Interviewer: The target is the transcription regulator TrmB N-terminal domain-containing protein from the Microgenomates group.

Target sequence: MNSILTQLGLTTNESTVYLTYLKYKEKTAAEIARIIHMDKSSCYRAVKSLVEKGLLITVPRLRGTTHTAASPDVLKELLQNKKNELRTQENQLNDFVQKLIKDTEKKRSTYIKVEQGIQAIRDQMNRNLEAAVSSNKIIKELYRLSFPYFKDKEHVEWVNEFARRRIKAGVSIKQIVDFADKQVFAPIMKSDKKLLKEIRLMPKEMRGLYGLRISGDIANITSFDEKENYIVITIKDTYVALLLNSMFDFIWERSEKYI

Starting minibinder: MEALIESLEALLAKLEILIARVGDPEDAEEMQEVYDVAAEQVELAKAVDEDDPAADELSSNVAFFIIYIYELLYYYGIISDDDSFGDGR

Predicted structure:
């Protein structure tokens, strides 16, 4: 059955025609239609579509056009392309949903919400960047380095894309980080001003604290449950943000700079 | 994790090029210190058993250096907006 090919976006006819071309050497579409007993117009449409998808290669001949199957490795490229399209659609939908939520929140000056999952973290980071751009262009973060989401390569790549947007927007970041070995990170702590980034070592008394992120009038507290599922608490409130900013600044002044 | 290690190794290769081309000797020295420590973390991460408790810490260290070095390369123009996630080019 052609089920994997249809899952990749081929019709049943396209799947049958493609597999037949893999079995036979170079053939005209009419020859393939005869071999598989398919209506000529249906086969011609499938061949045209498969050429457009890169699965068939057109070979001009004096006696009419023939086709041959491309390497089956092209199917791996189709899967990768579909994965990339889904990621793009997911990001576009998330952005659209966040805009709808933001429009509703515009009618309410203060809110608190709880979200779950790694996408909730990414959505918060986007909201914090937007809030920083609209205010003093500063993000303040407190976190421990071993937080589980740093092990996910796809998340690390997303953080890199976020960092590009932060730097391009001229938004600086102050980070209080719980490092296991400060000697490993000493070079980063000496040289971070160029990246609009200042990093300090979390005081020993506070080691193991979860995530806190503040910009504008938005504060985010990140935690996780016993199964390491991310729990993200967002507080939008001018007074709460001022309180947490003051607490962050007090800790920041007690956080070690590397000389 | 092999995927994180490969990512950091690729960034270190680009950082080596940047170090050779940056004009300010003090900046080059600072970048070399970052390079040396990140490279050491790569070698430790390659050597650690997956079941060793240290593996989690090394994985996090590698990820943090990926993020920092990526930002550095972007600041100096070695990585451009054309390299953005989801761009396709």
């Amino acid at each position: 059955m052609n089920s994997i090919l249809t899952q990749l976006g081929l019709t049943t006819n396209e799947s049958t025609v493609y597999l037949t071309y893999l079995k036979y050497k170079e053939k005209t579409a009419a020859e393939i239609a005869r071999i598989i007993h398919m209506d000529k117009s249906s086969c011609y449409r499938a061949v045209k579509s498969l050429v457009e998808k890169g699965l068939l290669i057109t070979v001009p001949r004096l006696r009419g056009t023939t086709h041959t199957a491309a390497s089956p490795d092209v199917l791996k490229e189709l899967l990768q392309n579909k994965k990339n399209e889904l990621r793009t659609q997911e990001n576009q939908l998330n952005d659209f949903v966040q805009k709808l939520i933001k429009d509703t929140e515009k009618k309410r000056s203060t809110y608190i919400k709880v979200e779950q999952g790694i996408q909730a973290i990414r959505d918060q980071m986007n909201r914090n960047l937007e809030a920083a751009v609209s205010s003093n262009k500063i993000i303040k973060e407190l976190y421990r380095l071993s937080f589980p989401y740093f092990k996910d390569k796809e998340h690390v790549e997303w953080v890199n894309e976020f960092a590009r947007r932060r730097i391009k927007a001229g938004v600086s970041i102050k980070q209080i980080v719980d490092f296991a070995d400060k000697q490993v990170f000493a070079p980063i702590m000496k040289s971070d001003k160029k990246l609009l980034k200042e990093i300090r070592l979390m005081p020993k008394e506070m080691r193991g604290l979860y995530g806190l992120r503040i910009s504008g009038d938005i504060a985010n507290i990140t935690s996780f449950d016993e199964k390491e599922n991310y729990i993200v608490i967002t507080i939008k409130d001018t007074y709460v943000a001022l309180l947490l900013n003051s607490m962050f600044d007090f800790i920041w002044e007690r956080s070690e700079k590397y000389i | 994790m092999e995927a994180l290690i490969e990512s950091l190794e690729a960034l270190l290769a680009k950082l080596e090029i940047l170090i050779a081309r940056v004009g300010d000797p003090e900046d080059a020295e600072e970048m070399q210190e970052v390079y040396d420590v990140a490279a050491e973390q790569v070698e430790l991460a390659k050597a650690v058993d997956e079941d060793d408790p240290a593996a989690d810490e090394l994985s996090s260290n590698v990820a943090f250096f990926i993020i920092y070095i990526y930002e550095l390369l972007y600041y100096y123009g070695i990585i451009s907006d054309d390299d953005s996630f989801g761009d396709g080019r």

Designer: All structures and outcomes here are computed predictions about the interface, not measurements.

Interviewer: The first design is p.Asp83Gly, at a binder loop residue with no steady target contact. What is the expected effect on binding?

Designer: Likely improved, so it becomes the baseline. Gly83 grazes the target's Arg164, while the binder's Asp81 gives up its salt bridge there and settles against Lys168. Glycine's flexibility may let the loop sit more comfortably.

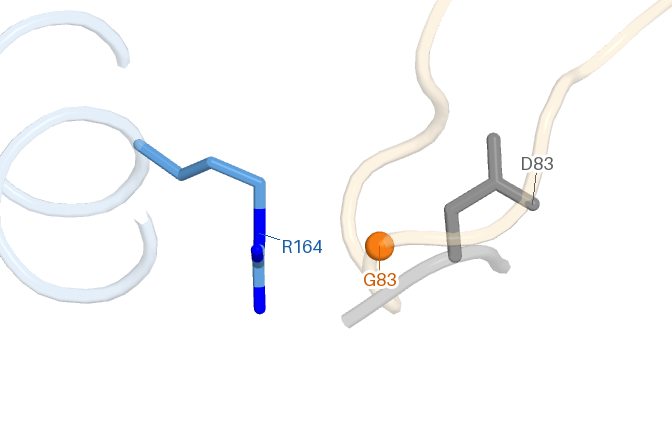
p.Asp83Gly near Arg164, with the old side chain gray, the new residue orange and target residues blue. Each close-up shows one of several predicted models, with close polar atoms joined by dashes; a bond that most other predictions lack is treated as absent in the text.

Interviewer: Next is p.Gln41Thr + p.Ala63His + p.Tyr68His. Gln41 touches the target's Val184, Ala63 touches Phe150, and Tyr68 meets Ile188 and Leu195 while hydrogen-bonding to Ser191. Is the complex more or less stable?

Designer: Less stable, by prediction. His63 adds Val156 and His68 adds a hydrogen bond to Lys197, but Thr41 loses Val184, His68 loses Leu195, and the binder's Phe65 leaves Phe185. Lost hydrophobic contact may outweigh the gains, though no single mutation can be blamed.

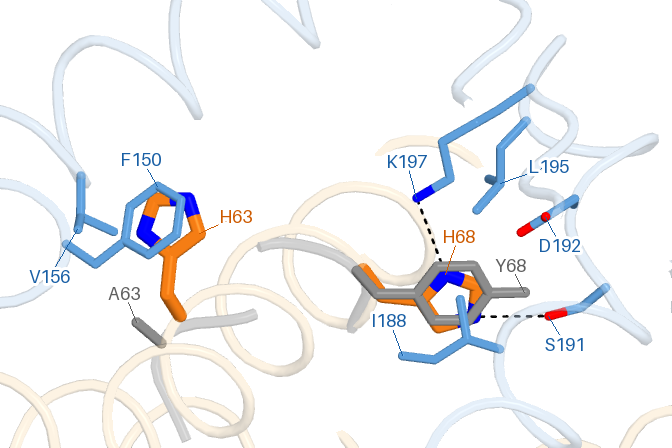
p.Ala63His and p.Tyr68His with target Phe150, Val156, Ile188, Ser191 and Lys197.

Interviewer: Take p.Tyr75Phe. The tyrosine lies against the target's Lys194 and Leu195, hydrogen-bonding to the Lys194 backbone. Is binding predicted to drop?

Designer: No, it's predicted to stay level, and the baseline stands. Phenylalanine keeps both neighbors without the hydrogen bond, so the hydroxyl seems dispensable.

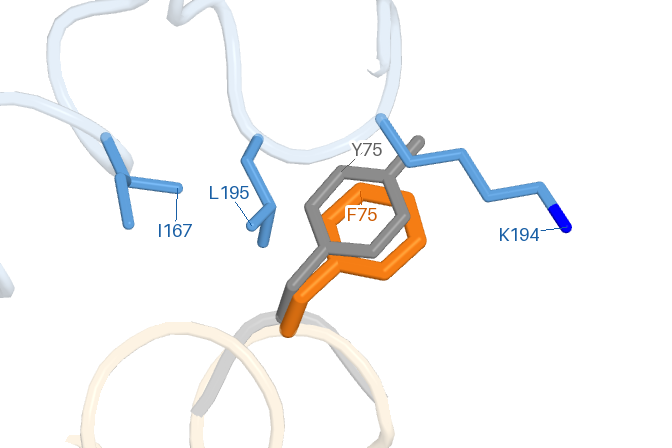
p.Tyr75Phe beside target Ile167, Lys194 and Leu195.

Interviewer: What is expected of p.Asp27Trp + p.Gln41Val + p.Tyr68Trp? Asp27 forms a salt bridge with the target's Lys194, Gln41 touches Val184, and Tyr68 meets Ile188, Ser191 and Leu195.

Designer: Binding is likely much impaired. The binder can't be placed reliably, so its new contacts are unknown. Removing a charge pair or crowding position 68 could contribute, but that is conjecture.

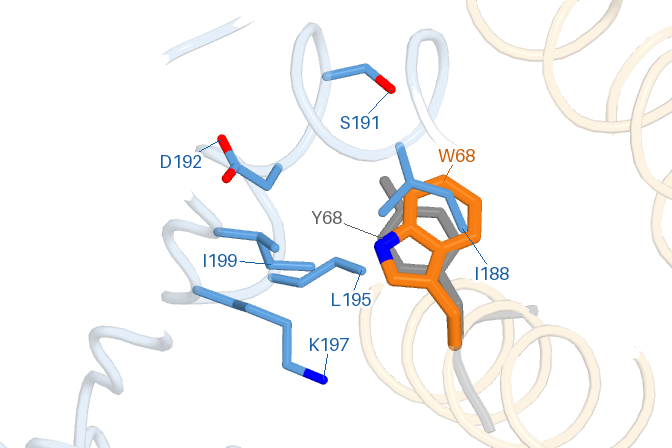
p.Tyr68Trp, laid onto the baseline's pose, near target Ile188, Ser191 and Leu195.

Interviewer: Phe64, in the binder's third helix, nestles among the target's Leu145, Phe179, Phe185, Ile188 and Ile199. How stable is the complex with p.Phe64Trp?

Designer: About equally stable in the model, so Phe64 stays. Tryptophan trades the isoleucines for Tyr143 and Val177. This hydrophobic pocket apparently accommodates either ring.

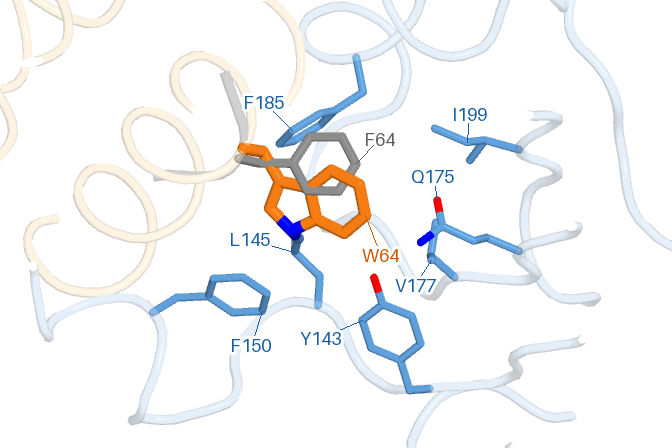
p.Phe64Trp among target Tyr143, Leu145, Val177, Phe185 and Ile199.

Interviewer: Ala10, in the binder's first helix, has no lasting target contact. Does predicted binding fall with p.Ala10Ile?

Designer: No, it holds level, and the mutation isn't kept. Isoleucine makes no steady contact either, so its extra bulk presumably has nothing to bury against on the target.

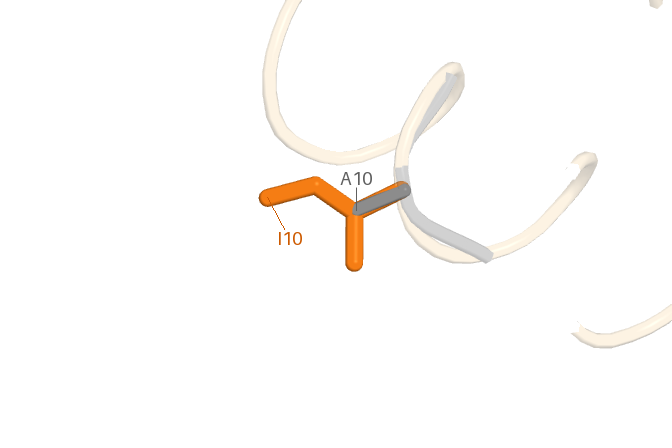
p.Ala10Ile, with no target residue close enough to draw.

Interviewer: Now p.Leu4Phe + p.Ile67Val + p.Asp81Thr. Leu4 touches the target's Lys151 and Lys153, and Ile67 touches Phe150 and Val159. Asp81 forms a salt bridge with Lys168 and a backbone hydrogen bond to Arg164. What's the forecast?

Designer: Likely weaker binding than the baseline. Phe4 adds Phe150 and Val156, but Val67 loses Phe150 and Thr81 merely brushes Arg164. The shorter side chain at 67 and the missing charge at 81 are both plausible costs.

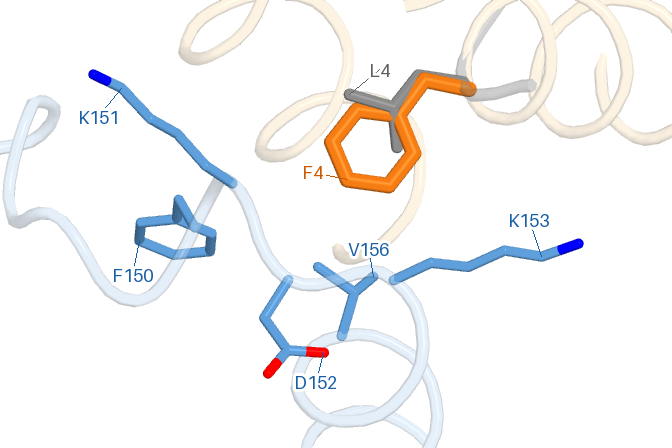
p.Leu4Phe with target Phe150, Lys151, Lys153 and Val156.

Interviewer: And p.Leu4Trp + p.Phe65Trp + p.Ile67Val? Leu4 and Ile67 start as before, and Phe65 covers the target's Val184, Phe185 and Ile188. More stable or less?

Designer: Predicted to be less stable. Trp4 adds Asp152 and Val156, but Trp65 loses Val184 and Val67 again loses Phe150. The binder's Val34, Phe64 and Ile66 also shed contacts, suggesting a disturbed fit. Both this design and the previous one enlarge residue 4 and shorten 67, so those effects can't be separated.

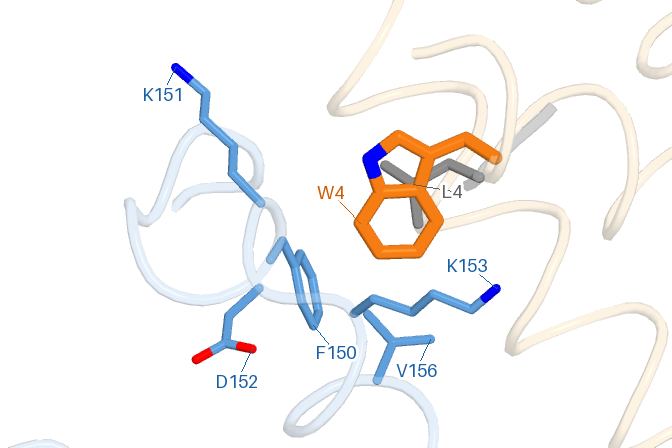
p.Leu4Trp with target Lys151, Asp152, Lys153 and Val156.

Interviewer: Consider p.Phe64Trp + p.Phe65Met + p.Tyr75Trp. The phenylalanines share the target's Phe185 and Ile188, and Tyr75 meets Lys194 and Leu195. Should we expect binding to drop?

Designer: No, it's predicted to stay level, leaving the baseline unchanged. Trp64 reaches Tyr143 and Phe150 but loses Phe179, Ile188 and Ile199. Met65 lets go of Phe185, and Trp75 adds Ile167. These hydrophobic exchanges may roughly cancel.

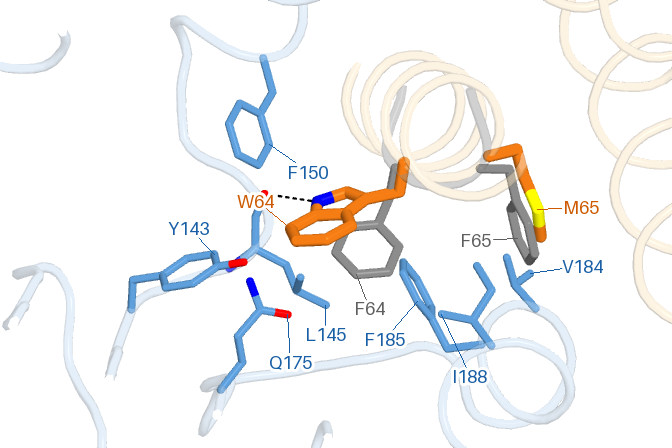
p.Phe64Trp and p.Phe65Met among target Tyr143, Phe150, Val184, Phe185 and Ile188.

Interviewer: The binder's Glu57 rests on the target's Ala180. What is the expected result of p.Glu57Asn?

Designer: Likely comparable binding, so it isn't adopted. The shorter asparagine only skims Ala180, which suggests that neither this contact nor the charge matters much.

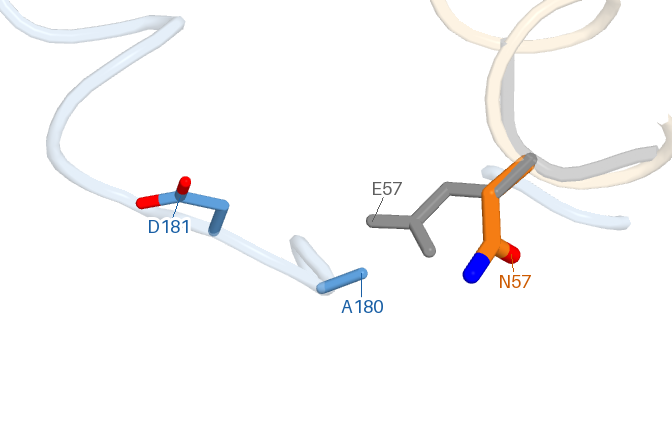
p.Glu57Asn beside target Ala180 and Asp181.

Interviewer: The binder's Asn61 sits against the target's Phe185. What does p.Asn61Asp do to stability?

Designer: The complex is predicted to be far less stable. Asp61 has no steady contact, the pose shifts, and the binder's Glu57 and Leu72 lose Ala180 and Leu195. Aspartate is nearly the same size as asparagine, so the likely problem is desolvating a negative charge against a hydrophobic patch.

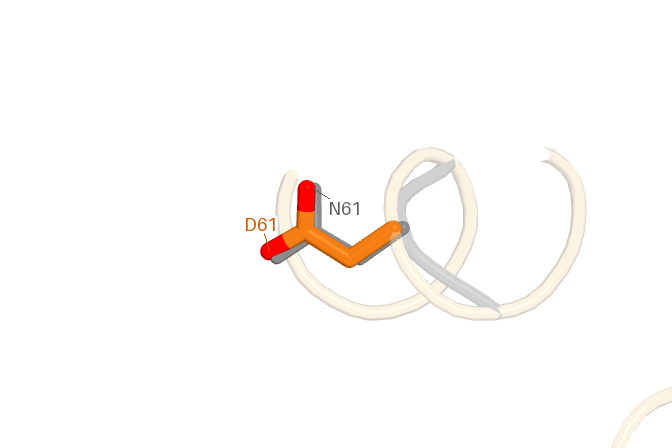
p.Asn61Asp, with the old binder laid onto the new pose and no target residue near enough to draw.

Interviewer: Then p.Asn61Ile + p.Tyr70Trp + p.Ser80Trp. Asn61 touches the target's Phe185, Tyr70 lies along Asn160 and hydrogen-bonds to Arg164, and Ser80 grazes Arg164. Is a drop in binding predicted?

Designer: Yes, it is. Ile61 keeps Phe185 and Trp80 still only grazes Arg164. Trp70 stays against Asn160 and Arg164 but loses the hydrogen bond, and the binder's Glu57, Phe65 and Asp81 each give up contact. Added bulk may fit poorly, though the mutations can't be judged individually.

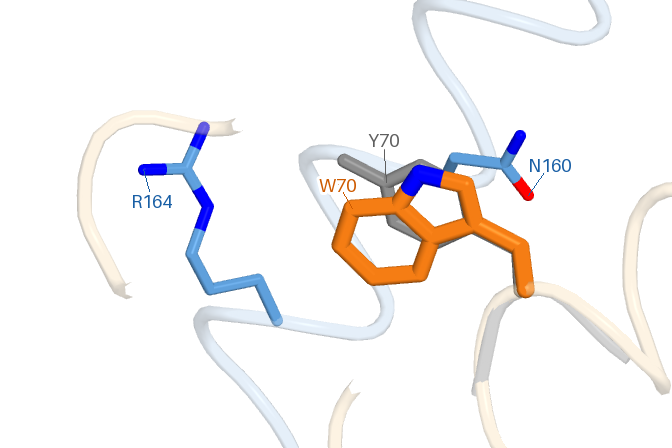
p.Tyr70Trp with target Asn160 and Arg164.

Interviewer: How about p.Tyr68His + p.Tyr70Asn + p.Tyr75Thr? On the target, Tyr68 meets Ile188, Ser191 and Leu195, Tyr70 meets Asn160 and Arg164, and Tyr75 meets Lys194 and Leu195. What's expected?

Designer: Likely improved binding, and this becomes the baseline. His68 keeps Ile188, leaves Ser191 and Leu195, and hydrogen-bonds to Lys197. Asn70 hydrogen-bonds to Arg164 and the Asn160 backbone, while Thr75 keeps only Leu195. The binder's Ala3, Leu4 and Glu71 also gain contacts. Smaller polar side chains may let the helix seat better. The credit belongs to the set, especially since His68 also appeared in a design predicted to be weaker.

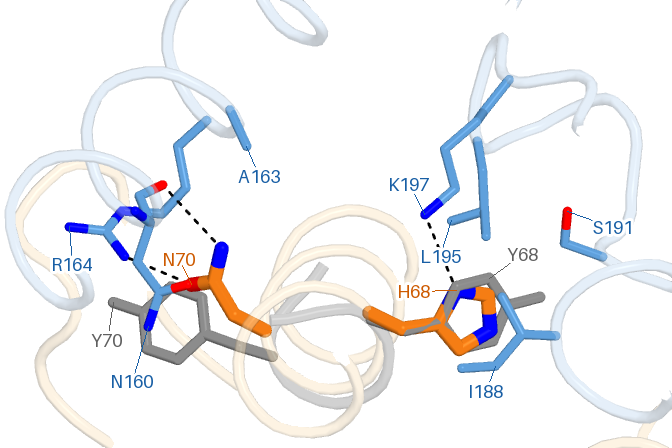
p.Tyr68His and p.Tyr70Asn with target Asn160, Arg164, Ile188 and Lys197.

Interviewer: Val34, in the binder's second helix, touches the target's Pro187. Is the complex more or less stable with p.Val34Thr?

Designer: About the same, as modelled, so valine stays. The more polar threonine has only a glancing contact with Pro187, while the binder's His68 gains a hydrogen bond to Ser191. Those changes may offset each other.

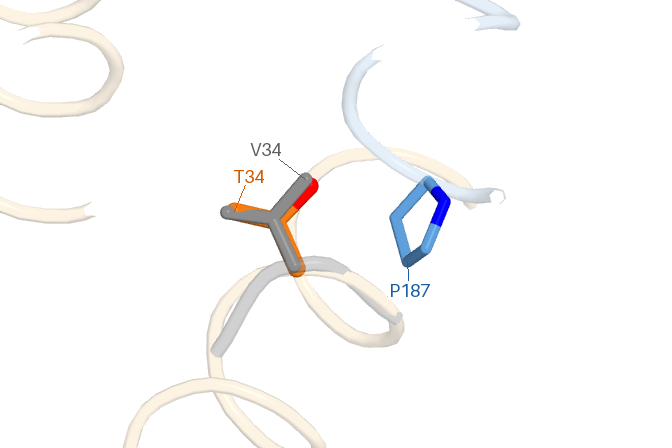
p.Val34Thr beside target Pro187.

Interviewer: The binder's Ser59 lightly brushes the target's Phe150 and Lys151. Would p.Ser59Ala lower predicted binding?

Designer: No, it stays level, and the baseline holds. Ala59 rests against Lys151, while the binder's Leu4 loses Val156. The serine hydroxyl appears to contribute little.

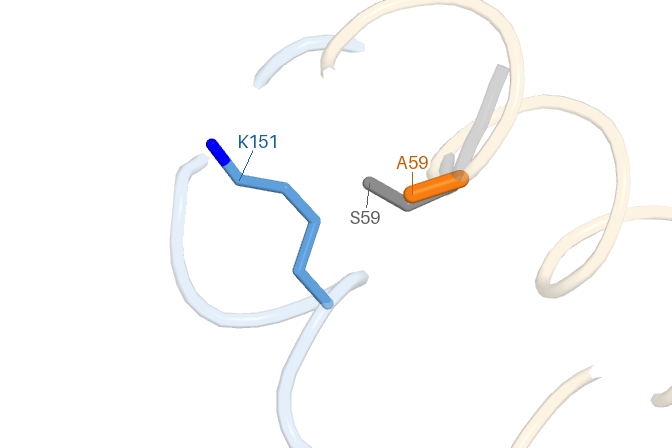
p.Ser59Ala beside target Lys151.

Interviewer: Which design is best overall?

Designer: The one carrying p.Tyr68His + p.Tyr70Asn + p.Tyr75Thr + p.Asp83Gly. It is predicted to bind far better than the starting design, with a confidently modelled interface.

Its sequence: MEALIESLEALLAKLEILIARVGDPEDAEEMQEVYDVAAEQVELAKAVDEDDPAADELSSNVAFFIIHINELLYTYGIISDDGSFGDGR

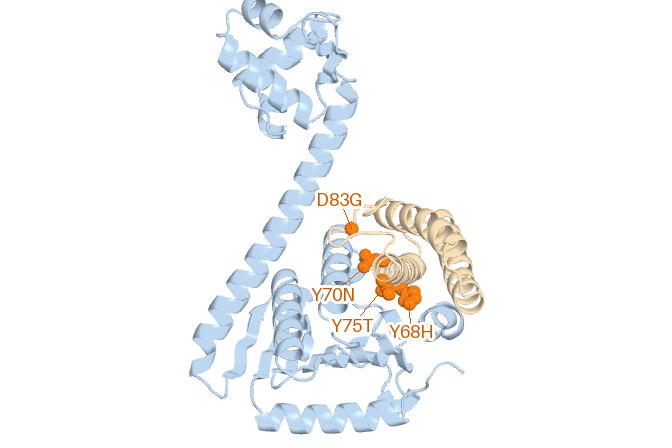
The final complex, with the target pale blue, the binder pale orange and side chains that differ from the start as orange spheres.

Interviewer: What does this target want from a binder?

Designer: The predictions favor a hydrophobic core on the binder's third helix. An aromatic ring at 64, phenylalanine or tryptophan, fills the pocket around the target's Leu145 and Phe185. Phe65 covers Val184 and Ile188, and Ile67 meets Phe150 and Val159. Beside them, position 61 is best left uncharged.

Further along, they favor the compact combination of His68, Asn70 and Thr75, facing the target's Lys197, Asn160 and Leu195 respectively, plus glycine at loop position 83. Acidic binder residues pair with the target's basic ones: Glu33 with Lys190, Asp56 with Lys151, Glu71 with Arg166 and Lys197, and Asp81 with Lys168, though none was changed alone.

The clearest thing to avoid is aspartate at 61. Combinations that shorten Ile67 or Gln41 also fare worse in the predictions, and no design that adds a large aromatic residue comes out ahead.